The target is a FIMAH domain-containing protein from Paenibacillus.

Target sequence: MDLAVLENILNQYMASGEVKVPLANQLSQSIKQARHQWDKGSADQAVKKLEDFQKHLNKKSMAPYVTEAAKRTLHSRSQSLIQVWSS

Starting minibinder sequence: NEEDEDDPNALLNNVLNGPLAGESVEEFTKRMEAKYGASEILKEHVSKVDPDQIDFYIEELTAKLKSLEAAGETALAAFIKRILKILKAR

All structures and effects on binding are computational predictions, not measurements.

## Candidate 1: E3I/N9Q

With E3I/N9Q in the binder, predicted affinity decreases, and the starting design remains the baseline. There, E3 in the binder's N-terminal loop hydrogen-bonds to target H56, while N9 in helix 1 only grazes target K49. Isoleucine cannot form a side-chain hydrogen bond, which may contribute, but the candidate has no reliable bound structure to inspect.

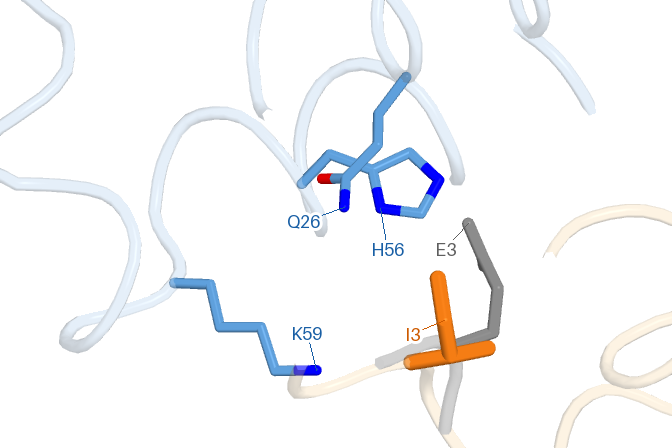
E3I overlaid on the baseline pose, with the old side chain in gray, the new one in orange and target Q26, H56 and K59 in blue. These views use one predicted model apiece and draw its polar contacts as dashes; the text goes by what most predictions agree on, which may be fewer bonds.

## Candidate 2: E2L/Y57L

E2L/Y57L is predicted to diminish binding sharply and is discarded. In the baseline, binder E2 has a backbone hydrogen bond with target K59, and Y57 in helix 4 hydrogen-bonds to target Q33. The candidate cannot be placed with confidence, so it is unclear which of these polar-to-hydrophobic changes matters more.

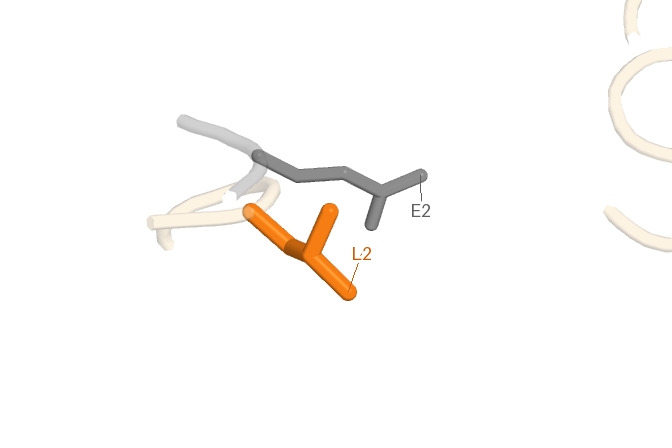
E2L in the binder, with no target residue near enough to be shown.

## Candidate 3: E3R/Q53N

The predicted effect of E3R/Q53N is strongly negative, and the baseline stands. Arginine reverses the charge of a residue bonded to target H56, while asparagine shortens a helix 4 side chain that hydrogen-bonds to target Q33 and Q37. Either could disrupt those bonds, although no dependable pose is available to confirm this.

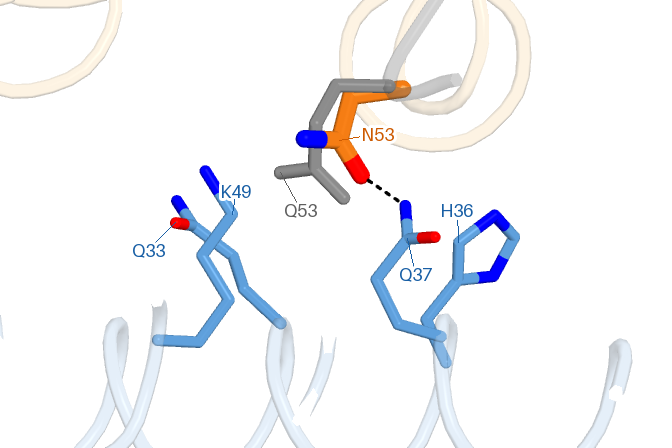
Q53N beside target Q33, H36, Q37 and K49.

## Candidate 4: D52S/F56Y

D52S/F56Y is predicted to boost binding and becomes the baseline. Binder S52 keeps the backbone hydrogen bond that aspartate makes with target K40 and adds backbone and side-chain bonds to target Q37. Binder Y56 still lies against target K32, Q33 and H36, though not Q29.

Elsewhere, binder N17 gains packing with target N25, E2 loses its bond to target K59, and D7 no longer sits near the like-charged target D52. A small hydroxyl side chain plausibly suits the amide of target Q37, but the gain cannot be assigned to either change alone.

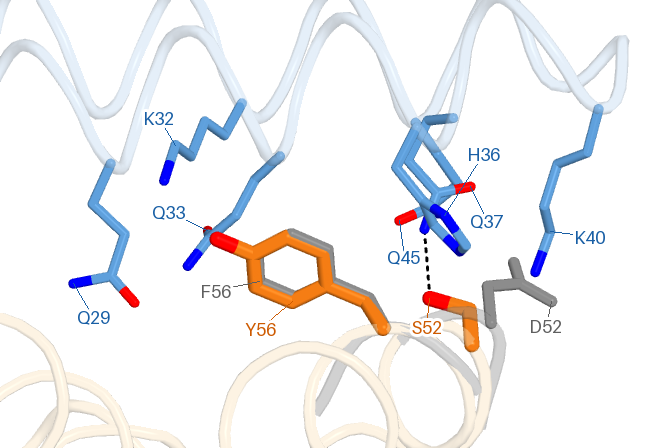
F56Y and D52S with target Q29, K32, Q33, H36, Q37, K40 and Q45.

## Candidate 5: E3F/S52N

Predicted affinity decreases greatly with E3F/S52N, so neither change is kept. Binder E3 only brushes target Q26 and H56 in this baseline, whereas S52 bonds to target Q37 and K40. The larger asparagine may fit poorly where serine sits, but the candidate's placement is uncertain and the phenylalanine could also be responsible.

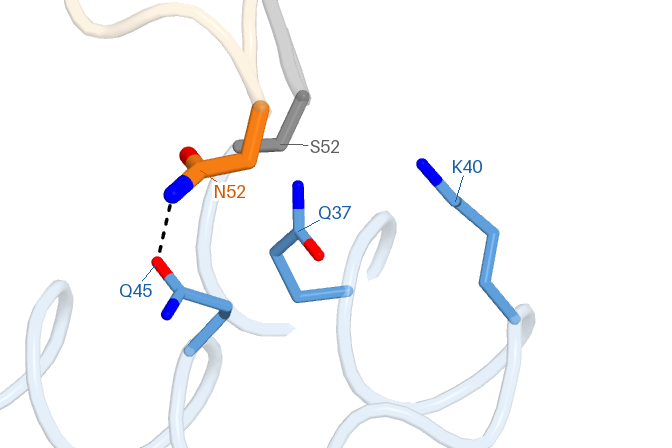
S52N near target Q37, K40 and Q45.

## Candidate 6: I41T/V49A

I41T/V49A leaves predicted affinity essentially unchanged and is not adopted. Neither binder position, 41 in helix 3 or 49 in a loop, contacts the target consistently before or after. Binder N17 loses its packing with target N25, Y57 loses its hydrogen bond to target Q33, and D7 again approaches target D52, suggesting that these particular interactions carry little weight here.

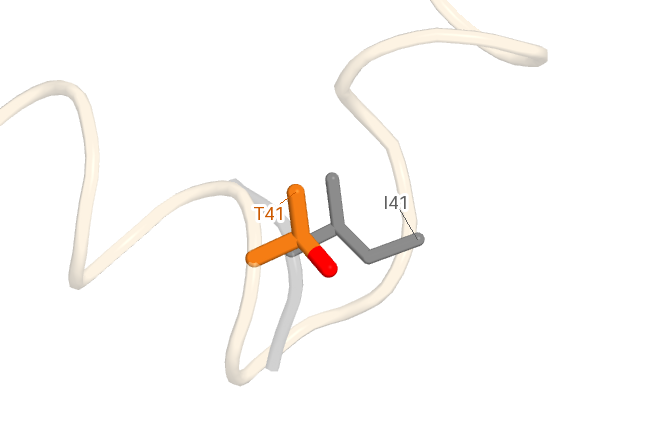
I41T in the binder, with no target residue within drawing range.

## Candidate 7: N17Q/Q53D

For N17Q/Q53D the predicted effect is negative, and the baseline is retained. Binder N17 has a backbone hydrogen bond with target N25 and rests against N25 and Q26, whereas the longer glutamine packs against target Q29 instead. Binder D53 hydrogen-bonds to target H36 and Q37 and forms a salt bridge with K40, but gives up packing with K49.

The pose shifts, pairing binder D7 with target K49, rearranging the bonds of S52 and taking Y56 off target K32. The new salt bridges apparently do not compensate for the disturbed fit.

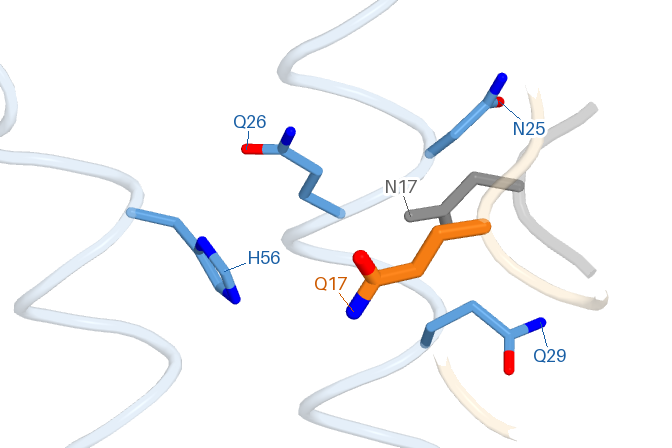
N17Q with target N25, Q26, Q29 and H56.

## Candidate 8: E2A/Y57V

E2A/Y57V brings a large decrease in predicted affinity and is set aside. Binder E2 has only marginal contact with target K59 in the baseline, and Y57 hydrogen-bonds to target Q33. No trustworthy pose emerges for the candidate. Because candidate 6 loses the Y57 bond without penalty, the cause may instead be the missing aromatic ring or the change at position 2, as in candidate 2.

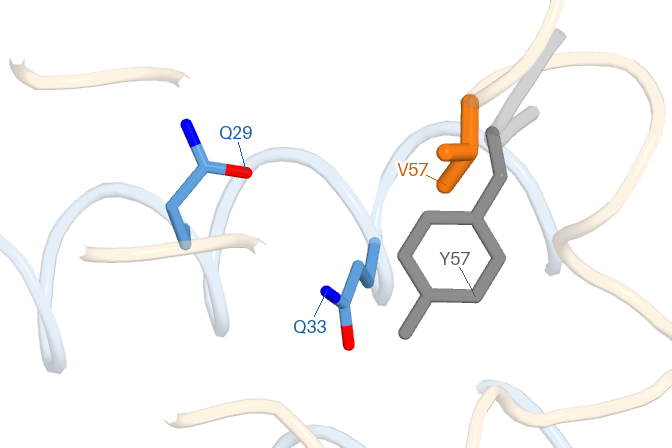
Y57V next to target Q29 and Q33.

## Candidate 9: A38S/Q53M

Predicted affinity increases with A38S/Q53M, and both changes are carried forward. Binder Q53 hydrogen-bonds to target Q37 and leans on K49, while methionine trades that bond for packing across target Q33, H36, Q37 and K49. A flexible nonpolar side chain can lie along the carbon portions of such polar residues. This is the likelier source of the gain, since binder position 38 has no stable target contact in either form, but the changes are not tested separately.

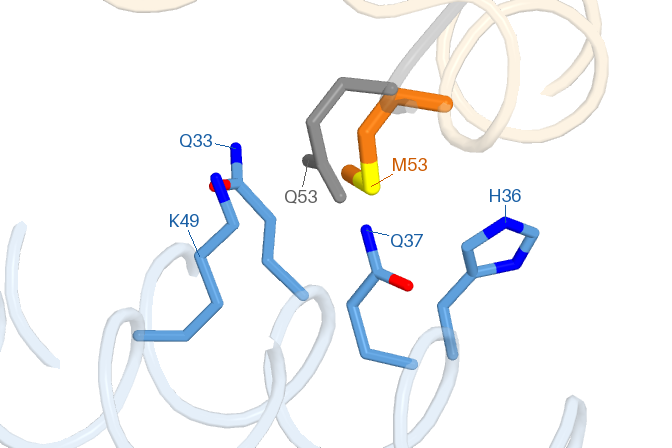
Q53M among target Q33, H36, Q37 and K49.

## Candidate 10: E3Y/Y56V

E3Y/Y56V is predicted to diminish binding severely, leaving the baseline in place. In that baseline, binder E3 hydrogen-bonds to target H56, and binder Y56 covers target Q29, K32, Q33 and H36 while hydrogen-bonding to Q29. Valine is probably too short to span this patch and is less favorable in a helix, though the candidate's binding mode is unresolved and E3Y may contribute.

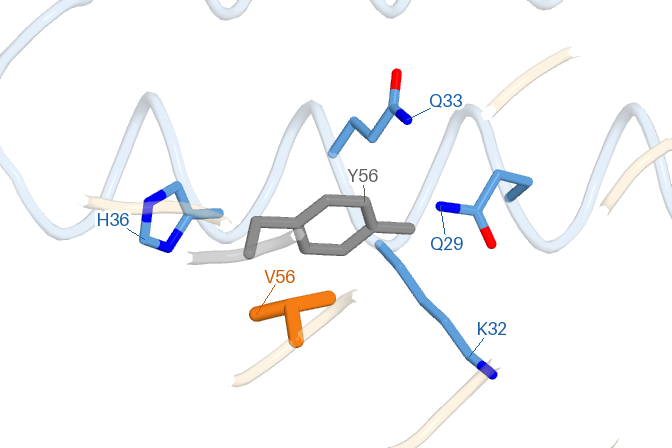
Y56V facing target Q29, K32, Q33 and H36.

## Candidate 11: E2Q/D7Y

The predicted effect of E2Q/D7Y is positive, making it the new baseline. Binder position 2 exchanges a backbone hydrogen bond with target K59 for one with Q26 and packs against M62. Binder N1 and E3 gain backbone bonds with target S61 and K59, respectively, while Y56 loses its packing with target Q29.

Binder Y7 makes no lasting target contact but removes a negative charge near target D52. Binder D6 now approaches that same aspartate, so a better seating of the loop seems a more likely explanation than relief of repulsion alone.

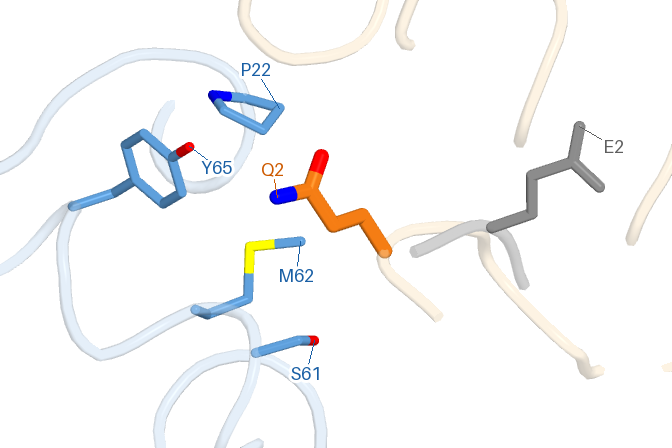
E2Q with target P22, S61, M62 and Y65, the previous binder overlaid on the new pose.

## Candidate 12: N17Q/A21P

With N17Q/A21P, predicted affinity decreases steeply, and the pair is dropped. Binder Q17 keeps contact with target Q26 and Q29 but lacks the backbone bond to N25, as in candidate 7. Binder A21 rests on target P22 and Y65, whereas proline meets target V21 instead.

Binder N1 and Q2 also lose their backbone bonds to the target. These losses appear to outweigh new contacts from binder D55 to target H36 and K40 and from N13 to target Q29.

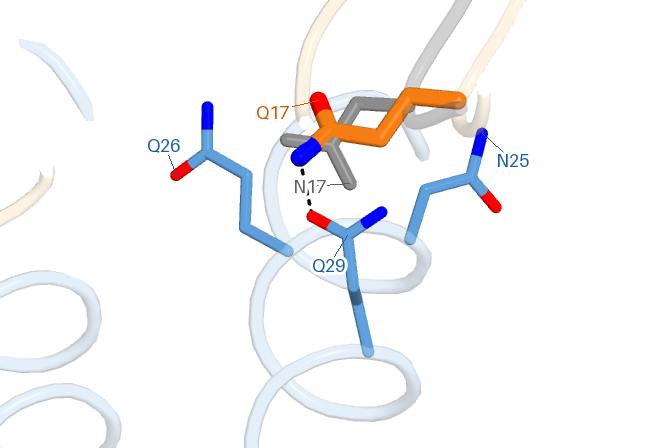
N17Q alongside target N25, Q26 and Q29.

## Candidate 13: Q2E/Y56F

Q2E/Y56F, which restores two starting residues, has a strongly negative predicted effect and is not retained. Binder F56 still packs across target Q29, K32, Q33 and H36, but E2 holds neither target Q26 nor M62. The pose shifts, and the backbone bonds of binder N1 and E3 to the target disappear. The contacts point toward release of the N-terminal loop, although a role for the tyrosine hydroxyl cannot be excluded.

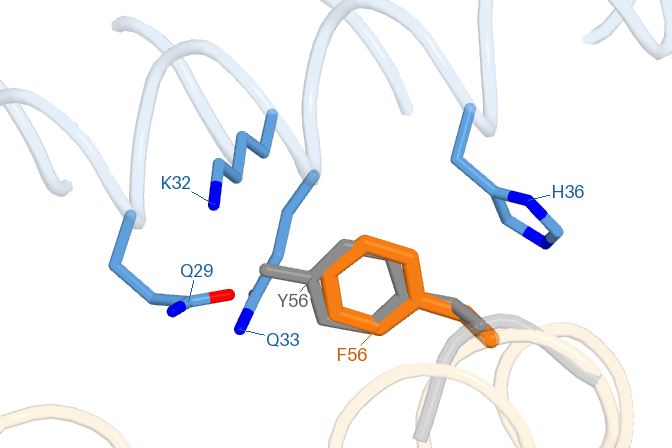
Y56F against target Q29, K32, Q33 and H36.

## Candidate 14: E3Q/D4I

E3Q/D4I is predicted to diminish binding substantially, so the baseline holds. Binder E3 has a backbone bond with target K59, and D4 both hydrogen-bonds to and packs against target H56. Their replacements make only glancing contacts, while binder N1 loses its bond to target S61 and M53 its packing with target K49. Removing acidic side chains beside a lysine and a histidine plausibly loosens the loop.

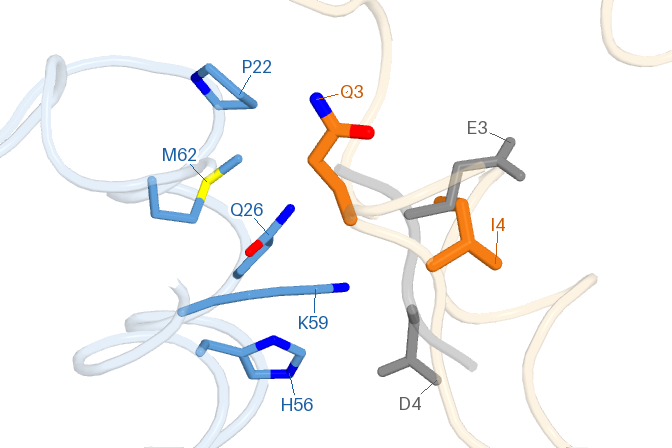
D4I and E3Q with target P22, Q26, H56, K59 and M62.

## Candidate 15: E5Q/L16F

E5Q/L16F decreases predicted affinity by a wide margin and is rejected. Binder position 5 loses its salt bridge with target K59, and the glutamine instead contacts target Q26 and hydrogen-bonds to H56. Binder F16, like leucine, sits against target Q29. The binder moves, bringing Y7 onto target K55 and H56 and breaking the backbone bonds of N1 and Q2. Either the lost charge pair or the bulkier ring could drive this movement.

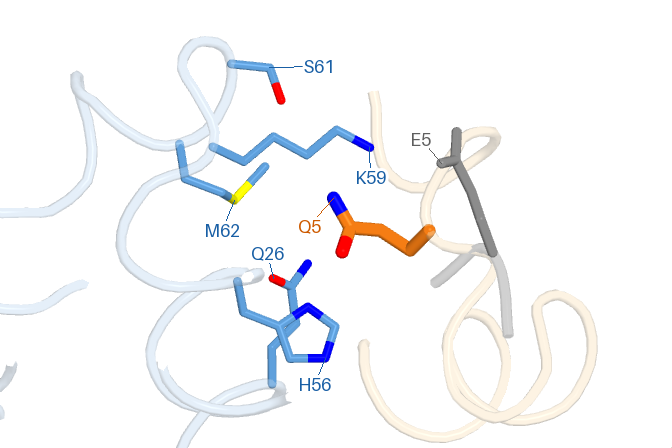
E5Q near target Q26, H56, K59, S61 and M62.

## Candidate 16: N9D/M53N

For N9D/M53N the predicted effect is large and negative, and neither change is kept. Binder position 9 stays at the fringe of the interface. Binder N53 touches target Q33 and hydrogen-bonds to K49, but lacks methionine's packing with H36 and Q37. In the altered pose, binder D50 gains a salt bridge with target K49, while N1 and Q2 lose their backbone bonds. As in candidates 3 and 7, a short polar residue at position 53 seems a poor fit, though it is never changed alone.

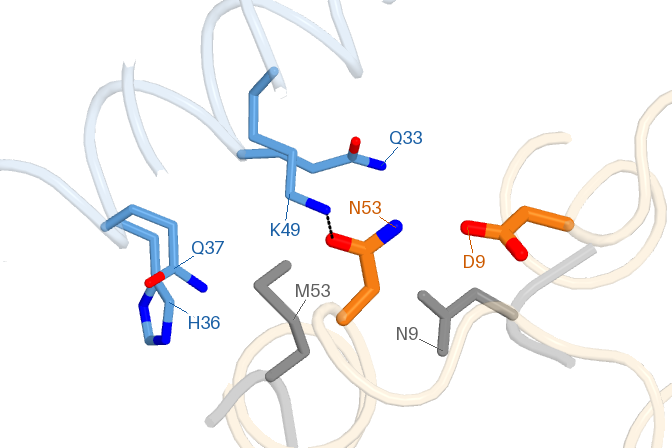
M53N and N9D with target Q33, H36, Q37 and K49.

## Final design and target preferences

The best design is candidate 11, which carries E2Q/D7Y/A38S/D52S/Q53M/F56Y. Its predicted affinity is far higher than that of the starting design, and its interface is modelled with confidence.

Final sequence: NQEDEDYPNALLNNVLNGPLAGESVEEFTKRMEAKYGSSEILKEHVSKVDPSMIDYYIEELTAKLKSLEAAGETALAAFIKRILKILKAR

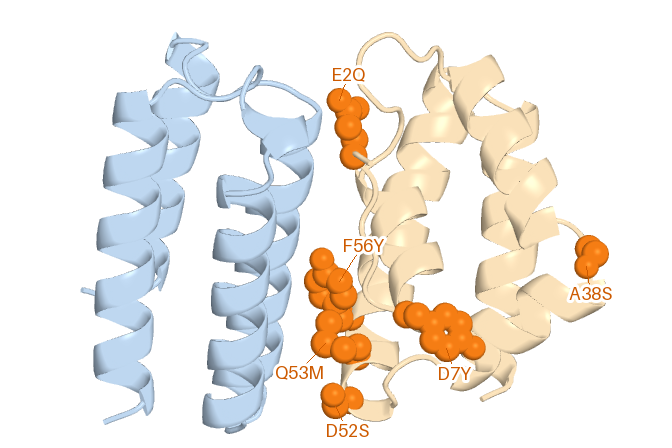
The final complex, with the target in pale blue, the binder in pale orange and side chains that differ from the start as orange spheres.

Because all changes come in pairs, preferences at single positions are inferences. On binder helix 4, the predictions favor a small hydroxyl residue at 52 for target Q37, a long nonpolar one at 53 across target Q33, H36, Q37 and K49, and an aromatic ring, preferably tyrosine, at 56 over target K32, Q33 and H36. Binder E60 adds a salt bridge with target K32. In and just after helix 1, the favored design keeps N13, L16 and N17 along target N25, Q26, Q29 and Q33, and the small A21 against target P22 and Y65.

In the binder's N-terminal loop, the predictions favor glutamine at 2, against target M62, followed by acidic residues at 3 to 5 near target H56 and K59. Backbone hydrogen bonds with target Q26, K59 and S61 hold this loop in place.

The predictions disfavor candidates that replace those acidic residues, shorten position 53, remove the ring at 56 or 57, or lengthen N17. They also argue against gaining a salt bridge at the expense of helix 4 packing or the loop's backbone bonds.